Student: One residue catches my eye on this target, a cupin 2 conserved barrel domain-containing protein from Gordonia: an arginine in a loop beside the barrel, with an aspartate just before it and a proline just after. The binder is a nanobody. Here are the two starting sequences.

Target: MTARASNVAEWTEVGGLDAIEDGPRADRPLVKVEAREDGVTVVRIAFTGGQRMPDHQAAQPILIMGQHGRVEVNIAGTAVAVTPGRAVHIAANVRHELSAQDAASVTLLVLNSAEA
Starting binder: QVQLVESGGGLVQAGGSLRLSCAASGFTFKDYTSAWYRQAPGKEREWVAAIYSGGGDTRYADSVKGRFTISRDNAKNTVYLQMNSLKPEDTAVYYCNVVNYGPYADDEDYWGQGTQVTVSA

Predicted complex (target, then binder):
């Protein structure tokens, strides 16, 4: 448990981002929020073979970084392979689809703007 | 507020058919992936069928392939499960489930209260 010495935590450790196990669903990939911090939400997405996250969009920009295996990210008909060491940035409201032929995982960051 | 209301359950003889409906309100239905689950007494809830947002691709559990058909009508905010050739082992409470991946949150699942399907021998 992160200690709250004040109203603002200065740092937070996030672990387990490359995990695939943890109860994948039969109908869709596992989506697990691993941290919610100022400016960013850290999400683990884990696939078993043949799963997909169909065409959708986020209200915030996102960064999808490879953690294990290969995830295909389809953006307006262009496929981008996301593997460890690679990432794709997607602007807010741009539609995309994720899929994996085999077990795989990505870290997805939801990038929140600070309020003016 | 998201609301899902299942209907169409009932008692039917083996070999018969039922059509379940799940009416949705309080959200942009077309952006959601919809699924049916079922739970028989004393068993864990199990997935039955899914229909993805967008193109409407479908998936089915092996135990229902060829007998059940999931479909959706985005204009009516409704997902359907057509159940044919029903067997006593299909007896369960059937639940509607929706998810929107856009928020990328692990609490964006929504569930209905369920509708009872009973298949007599």
């Amino acid at each position: 448990m992160t200690a709250r010495a004040s109203n603002v935590a200065e740092w937070t450790e996030v672990g387990g981002l490359d995990a695939i196990e943890d109860g994948p669903r039969a109908d869709r990939p596992l989506v697990k929020v691993e941290a919610r911090e100022d400016g960013v939400t850290v999400v683990r997405i884990a696939f078993t073979g043949g799963q997909r996250m169909p065409d959708h969009q986020a209200a915030q920009p996102i960064l999808i970084m490879g953690q294990h295996g290969r995830v295909e990210v389809n953006i307006a008909g262009t496929a981008v392979a996301v593997t460890p060491g690679r990432a794709v940035h997607i602007a807010a409201n741009v539609r995309h689809e994720l899929s994996a032929q085999d077990a795989a995982s990505v870290t997805l960051l939801v990038l929140n703007s600070a309020e003016a | 507020q998201v609301q899902l209301v299942e209907s169409g359950g009932g008692l039917v003889q083996a070999g018969g058919s039922l059509r379940l409906s799940c009416a949705a309100s309080g959200f942009t239905f077309k952006d959601y992936t919809s699924a049916w689950y079922r739970q028989a007494p004393g068993k864990e809830r199990e997935w039955v069928a899914a229909i993805y947002s967008g193109g409407g691709d479908t998936r089915y559990a092996d135990s229902v392939k060829g007998r059940f058909t999931i479909s959706r009508d985005n204009a009516k905010n409704t997902v359907y499960l057509q159940m044919n050739s029903l067997k006593p082992e299909d007896t369960a409470v059937y639940y509607c489930n929706v998810v929107n991946y856009g928020p990328y949150a692990d609490d964006e699942d929504y569930w209905g209260q369920g509708t009872q399907v009973t298949v007599s021998a």

Tutor: That arginine is R28, and the starting binder meets it with three CDR3 residues: V99 packs on it, N97 hydrogen-bonds to it and D109 forms a salt bridge with it. Residues are numbered sequentially along each chain. Everything we discuss, structures and binding effects alike, is a plausible prediction and not a measurement.

Student: Start with CDR3, then. What does A105L/D107Y do?

Tutor: This variant ranks worse than the starting design, which stays the incumbent. A105 makes only slight contact with the target's V31, V33 and R36, and D107 only grazes R36. The model doesn't settle on a pose for the variant, so the contacts don't explain the drop or divide it between the two substitutions.

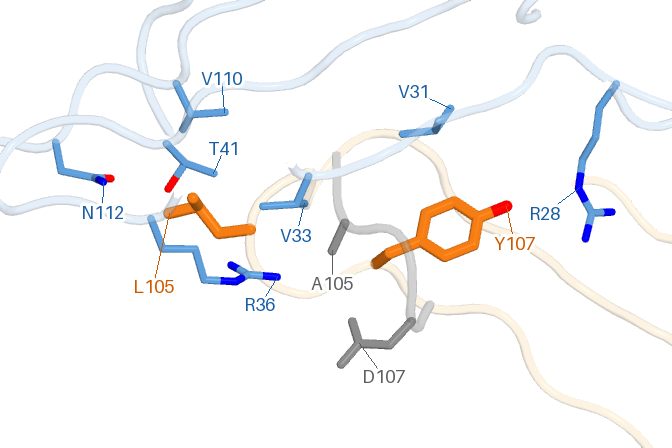
A105L/D107Y (old side chains gray, new ones orange), laid onto the earlier design's pose, near target residues V31, V33 and R36 (blue). In every panel, a dashed line is a polar contact in that particular model; some don't hold up in repeat predictions, and the text doesn't count them.

Student: And D57S/D109E, one substitution in CDR2 and one in CDR3?

Tutor: It scores far below the incumbent, which is kept. D57 forms a salt bridge with the target's R52, and D109 bridges R25 and R28. Serine carries no charge to offer R52, which probably hurts. Glutamate keeps its charge, so its share is unclear, and the variant has no trustworthy pose to consult.

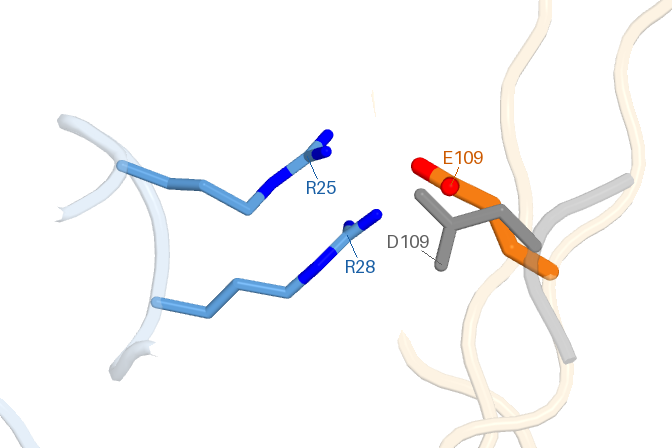
D109E, laid onto the earlier design's pose, with target residues R25 and R28.

Student: What about D31E/R59M/V99D, spread over all three CDRs?

Tutor: The calculation sees practically no difference, and the incumbent stays. The binding pose shifts. E31 gains hydrogen bonds to the target's Q57, through both its backbone and its side chain, where D31 had no steady contact. R59 gives up hydrogen bonds to the backbone of A26 and D27, while M59 packs on D27, R28, R52 and P54. D99 loses V99's packing on R28. Perhaps the gains and losses roughly cancel.

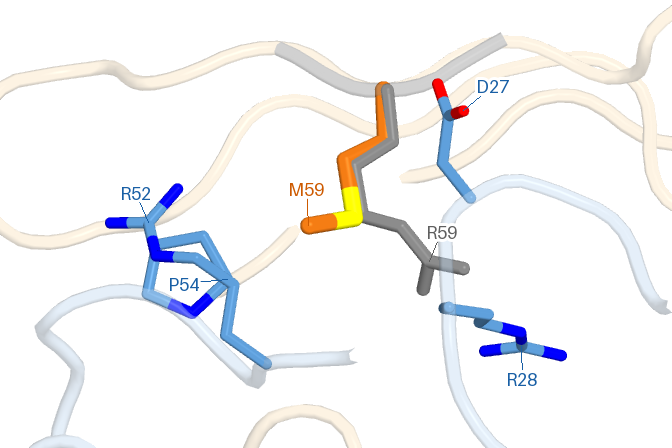
R59M, with the old binder laid onto the new pose, near target residues D27, R28, R52 and P54.

Student: Next is Y101M/G102T/Y104D, all in CDR3.

Tutor: This variant is expected to be a much weaker binder, so the incumbent holds. Y101 packs on the target's R28, V31, M53, P54 and H56. Y104 packs on I45, M53, H56, A58, I62 and L108, and hydrogen-bonds to H56 and H96. G102 has only slight contacts. No reliable new pose emerges, but losing two large aromatic side chains at once is a likely cost.

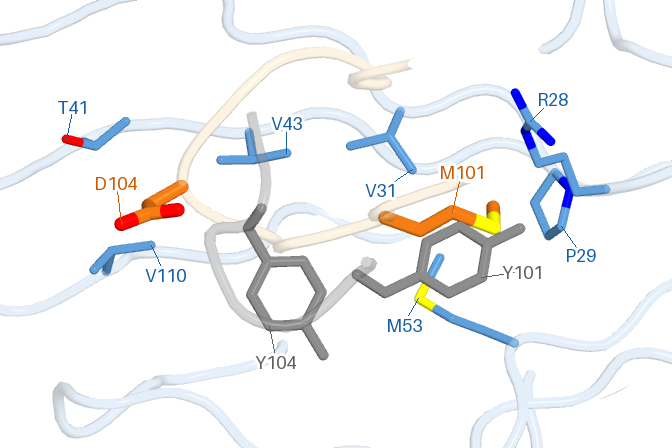
Y101M and Y104D, laid onto the earlier design's pose, with target residues including R28, V31 and M53.

Student: Now A35Y/G55D, in CDR1 and CDR2?

Tutor: The calculation favors it, and it becomes the incumbent. A35 only brushed the target's D27, whereas Y35 packs on R28. G55 had no steady contact, whereas D55 forms a salt bridge with the target's R52, a natural match of opposite charges. There are losses too: Y37 no longer hydrogen-bonds to R25, R59 loses the backbone of A26, and V99 no longer packs on R28. The two substitutions can't be credited separately.

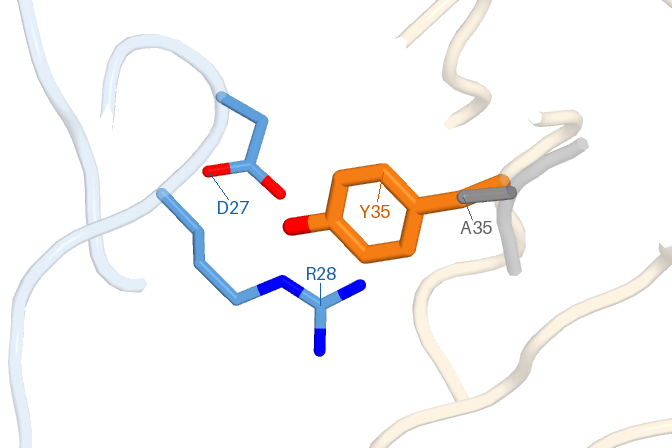
A35Y beside target residues D27 and R28.

Student: From there, D55S/Y104F?

Tutor: It ranks far worse, and the incumbent is unchanged. S55 has no charge to pair with the target's R52, a probable loss. F104 keeps an aromatic ring but lacks the hydroxyl of Y104, which had hydrogen bonds to H56 and H96. With the pose unresolved, the two effects can't be separated.

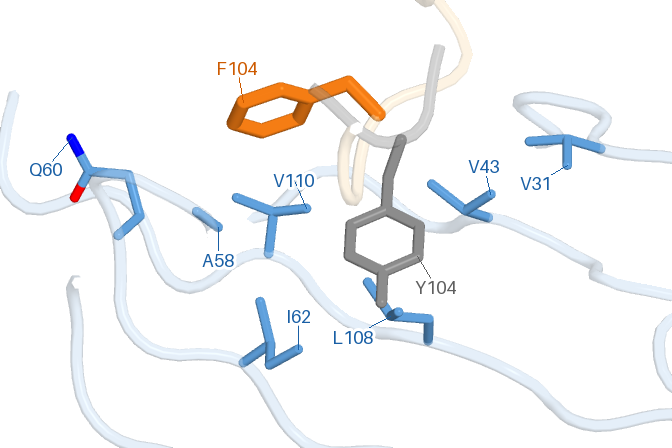
Y104F near target residues A58, I62 and L108.

Student: And T33V/Y52Q/Y104V?

Tutor: Heavily disfavored by the calculation, so it isn't carried forward. T33 merely touches the target's P54, but Y52 packs on R52 and P54, and Y104 fills the patch around M53, I62 and L108. The variant's own contacts can't be read with confidence. The likeliest cost is again the loss of two aromatic rings.

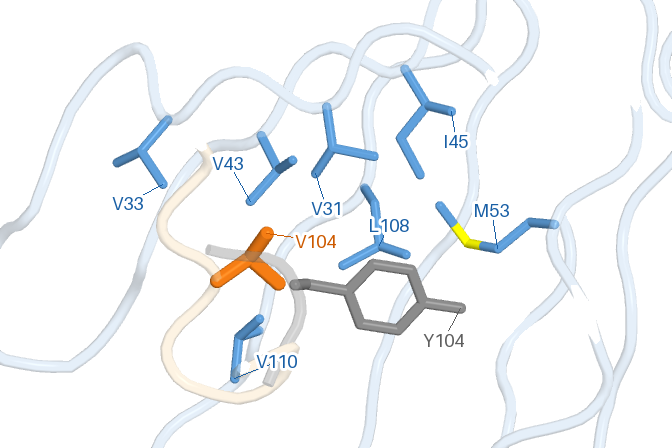
Y104V near target residues I45, M53 and L108.

Student: With arginines so close, would acids help? Take Y52E/V99E/Y101E.

Tutor: It scores far below the incumbent, which stays. Before the change, Y52 packs on the target's R52 and P54, Y101 packs on M53, P54 and H56, and V99 has a slight contact with R28. No dependable pose shows what the glutamates do. Presumably, negative charge doesn't make up for the lost aromatic packing, even near arginines.

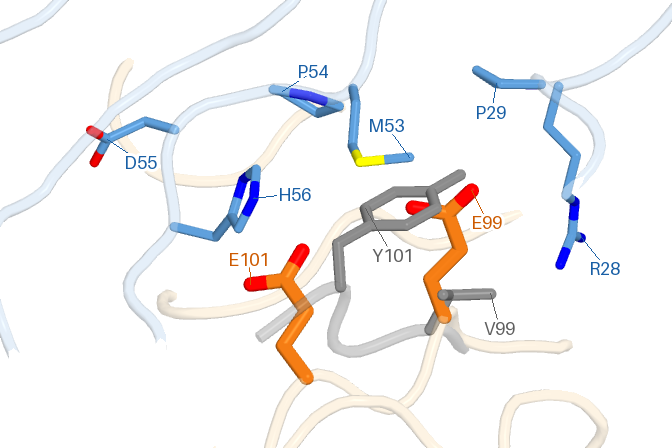
V99E and Y101E, laid onto the earlier design's pose, near target residues R28, M53, P54 and H56.

Student: Y104E/D107W also puts an acid in place of a tyrosine.

Tutor: This one ranks better and becomes the incumbent. E104 gives up most of Y104's contacts but packs on the target's A58 and A59, and its side chain hydrogen-bonds to the backbone of A59. D107 only grazed R36, while W107 packs on V31, V33, V43 and L108. A large, mostly nonpolar ring system plausibly suits that greasy patch. P103 also gains packing on A58 and V110, although D55 now sits near E97, a like charge. The pair was tried together, so neither substitution earns sole credit.

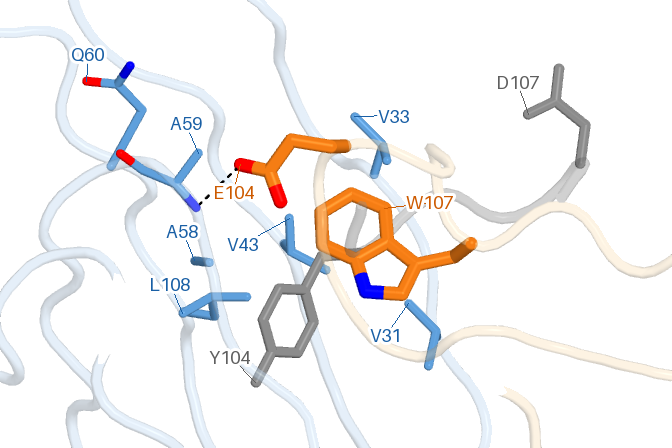
Y104E/D107W, with the old binder laid onto the new pose, near target residues V31, V33, V43, A58 and A59.

Student: Then R59F/E104S/D109Y?

Tutor: Predicted to bind much more weakly, it leaves the incumbent in place. R59 lies close to the target's R52, a like charge, so replacing it might look harmless. But E104 loses its acid, and D109 its salt bridge with R28. Tyrosine has no negative charge to give R28, which may matter here. The unsettled pose doesn't show which change hurts most.

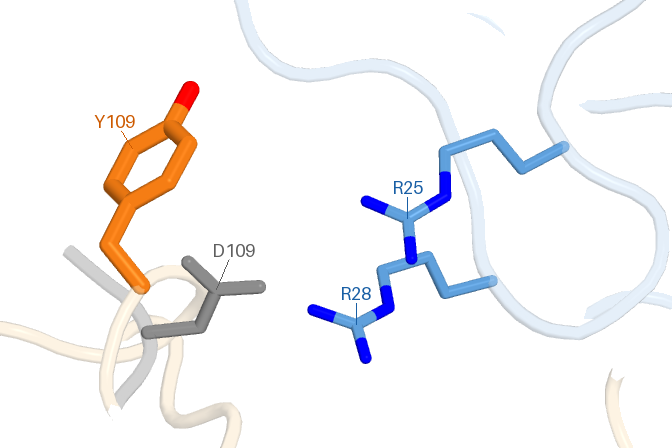
D109Y, laid onto the earlier design's pose, with target residues R25 and R28.

Student: What of R59Y/W107M?

Tutor: It falls far below the incumbent, which is retained. Y59 barely meets the target's R52. M107 packs on V31 alone, where W107 also covered V33, V43 and L108; its smaller size is a plausible reason. E104 picks up contacts with H56 and H96, but D31 loses a salt bridge with R95, Y37 a hydrogen bond to R28, and P103 its packing on A58.

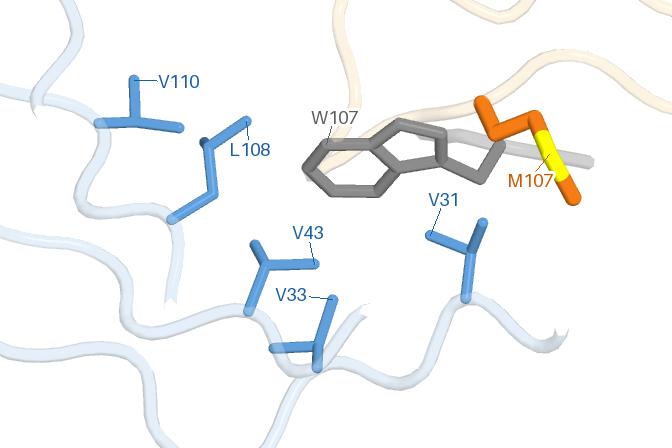
W107M beside target residues V31, V33, V43 and L108.

Student: Back to CDR2, with S53F/D55R.

Tutor: The calculation strongly disfavors it, and the incumbent stands. The side chain of S53 hydrogen-bonds to the backbone of the target's own D55, while the binder's D55 pairs with the target's R52. An arginine there would bring positive charge toward positive charge, a likely problem even with E97 nearby. The new pose is too uncertain to say what F53 does.

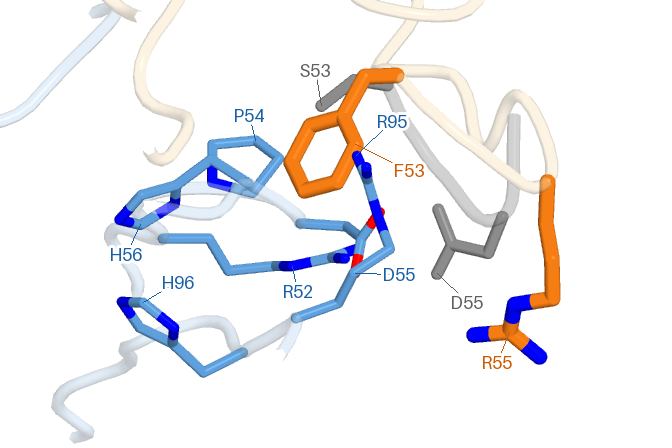
S53F/D55R, laid onto the earlier design's pose, near target residues R52, D55 and R95.

Student: And D106Y/W107N, side by side in CDR3?

Tutor: This variant ranks worse, though not drastically, and is dropped. D106 has a salt bridge with the target's R36. Y106 swaps that for packing on V31 and V43, while N107 keeps only slight contact with V33 and R36. Asparagine is small and polar, so it probably serves the valines poorly.

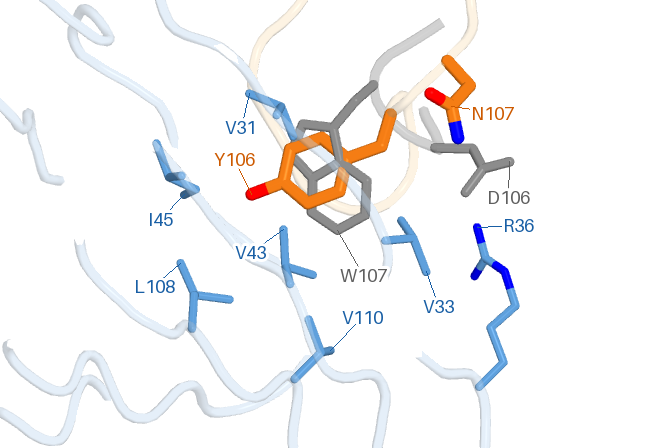
D106Y/W107N near target residues V31, V33, R36 and V43.

Student: Would leucine do better at that position? I mean V99E/W107L.

Tutor: It is expected to be a far weaker binder, so the incumbent remains. L107 is nonpolar like much of W107 but smaller, and may cover less of the target's valines and L108. E99 could in principle attract R28, which V99 only brushes. No clear pose shows whether either happens.

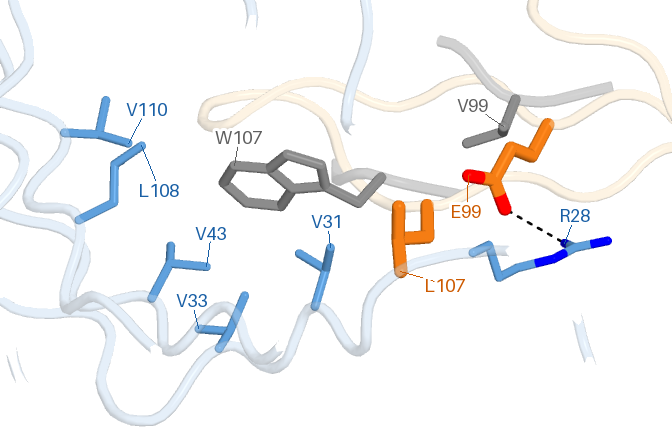
V99E/W107L near target residues R28, V31, V33, V43 and L108.

Student: N97Q/P103Y/D109Y puts a new tyrosine next to E104.

Tutor: It scores below the incumbent, which is kept. Y103 does gain a lot: it packs on the target's I45, M53, H56, A58, I62 and L108, and hydrogen-bonds to H56 and H96. Q97 keeps N97's hydrogen bond to R28. However, the pose shifts, D31 loses its salt bridge with R95, and S53 loses the backbone of the target's D55. Y109 has no steady contact, and the loss of D109's charge opposite R28 may be part of the cost.

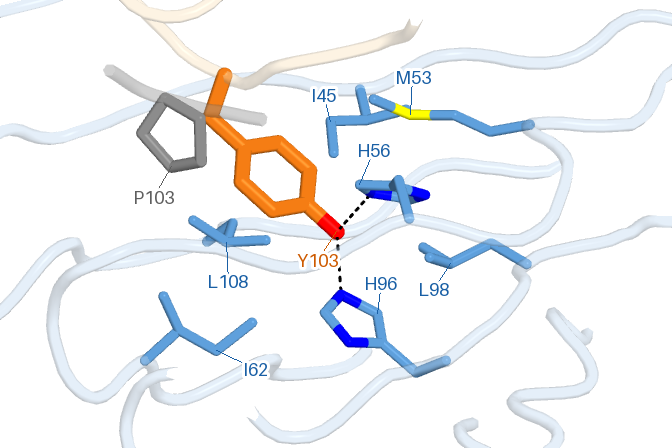
P103Y near target residues I45, M53, H56, I62 and L108.

Student: Now Y52H/V99Y/Y101F, three positions at once.

Tutor: The calculation prefers it, and it takes over as the incumbent. H52 still packs on the target's R52 and P54 and adds a hydrogen bond to R52. Y99 packs on R28, where V99 had only slight contact. F101 keeps M53, P54 and H56 and adds R28. All three new side chains are aromatic, which plausibly suits packing against arginine and proline. W107 does lose L108, and the individual contributions remain unknown.

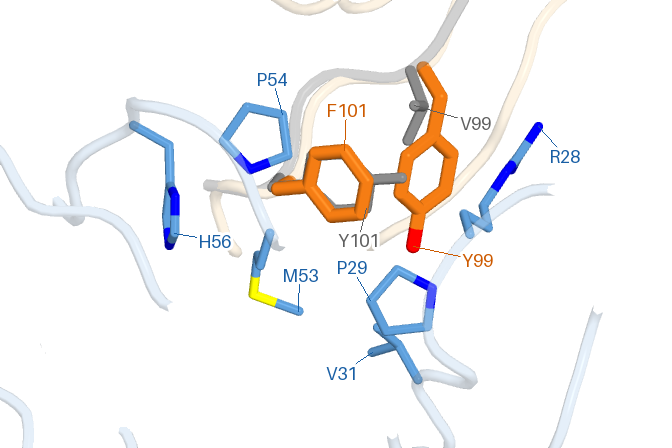
V99Y/Y101F near target residues R28, M53, P54 and H56.

Student: Then Y35A/F101S/A105N?

Tutor: It ranks far worse, so nothing changes. A35 barely reaches the target's D27, having lost Y35's packing on D27 and R28, and S101 keeps only slight contact with M53 and P54. Two rings vanish together, a likely penalty. The pose moves, and Y99's new contacts with D27 evidently don't compensate. Position 105 has no steady contact before or after.

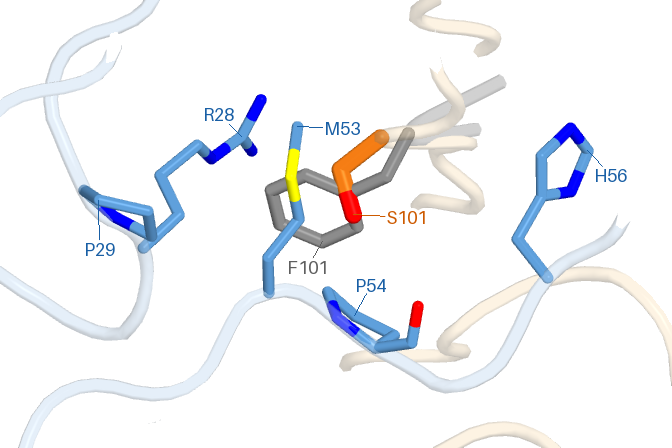
F101S near target residues R28, M53, P54 and H56.

Student: And F101S/D106N?

Tutor: Again the score lands far below the incumbent, which stays. S101 packs on the target's M53 and H56 but loses R28 and P54. N106 still hydrogen-bonds to R36, though without the charge that gave D106 its salt bridge. Less packing and a lost charge both fit the result, in unknown proportion.

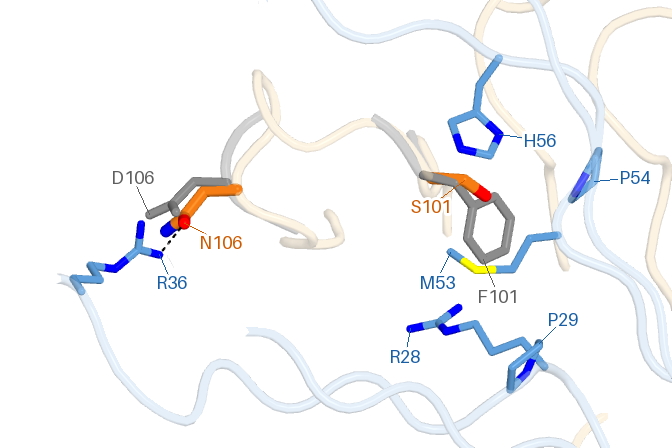
F101S/D106N near target residues R28, R36, M53, P54 and H56.

Student: F101S/A105N keeps Y35 and D106 intact. Does that rescue it?

Tutor: No, it is still predicted to be a much weaker binder, and the incumbent survives. A105 had no steady contact to lose, so suspicion falls on trading F101's large ring for a small polar side chain. That isn't proof, because N105 came along and the pose is unresolved.

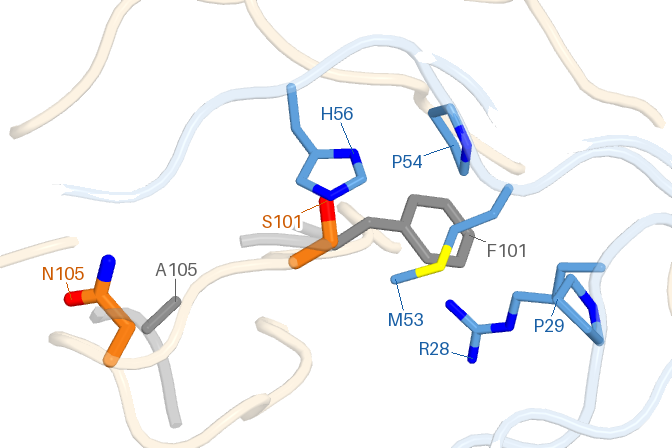
F101S/A105N near target residues R28, M53, P54 and H56.

Student: So which design ends up best?

Tutor: The one carrying A35Y, G55D, Y52H, V99Y, Y101F, Y104E and D107W. It is predicted to be far stronger than the starting design.

Final binder: QVQLVESGGGLVQAGGSLRLSCAASGFTFKDYTSYWYRQAPGKEREWVAAIHSGDGDTRYADSVKGRFTISRDNAKNTVYLQMNSLKPEDTAVYYCNVYNFGPEADWEDYWGQGTQVTVSA

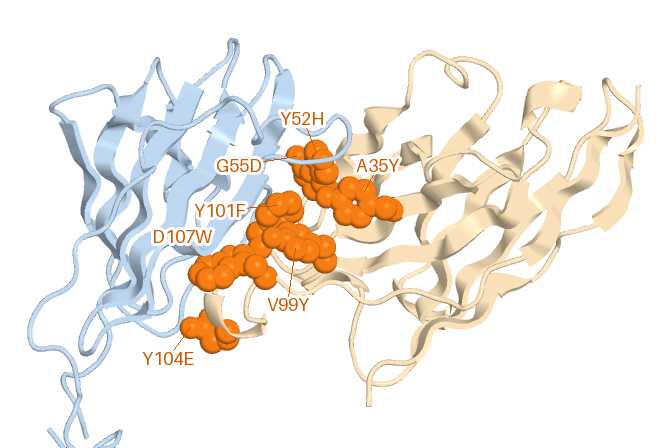
The whole final complex, with the target pale blue, the binder pale orange, and the side chains that differ from the start shown as orange spheres.

Student: What does this target want from a binder, then?

Tutor: The predictions favor aromatic side chains around R28, M53 and P54, and acids facing the arginines. Y35, Y99 and F101 pack on R28, and H52 on R52 and P54. At 101, serine does badly in all three variants that carry it, and glutamate in one, always alongside other substitutions. At 52, glutamine and glutamate fare no better.

For charge, keep D55 and D57 opposite R52, D106 opposite R36 and D109 opposite R28. Every variant replacing one of these acids ranks worse, though always in company, and even D109E gives no support for a longer acid. N97 adds a hydrogen bond to R28.

For the valines at 31, 33 and 43, tryptophan at 107 is the best choice seen. Methionine, leucine and asparagine all come out worse there, again in combinations. E104 works beside W107, but no variant tests it alone.

Avoid small polar residues where a ring packs, positive charge at 55, and the assumption that an acid helps anywhere near an arginine. Position 59 is less certain: methionine is tolerated in one mixture, while phenylalanine and tyrosine sit in poor ones.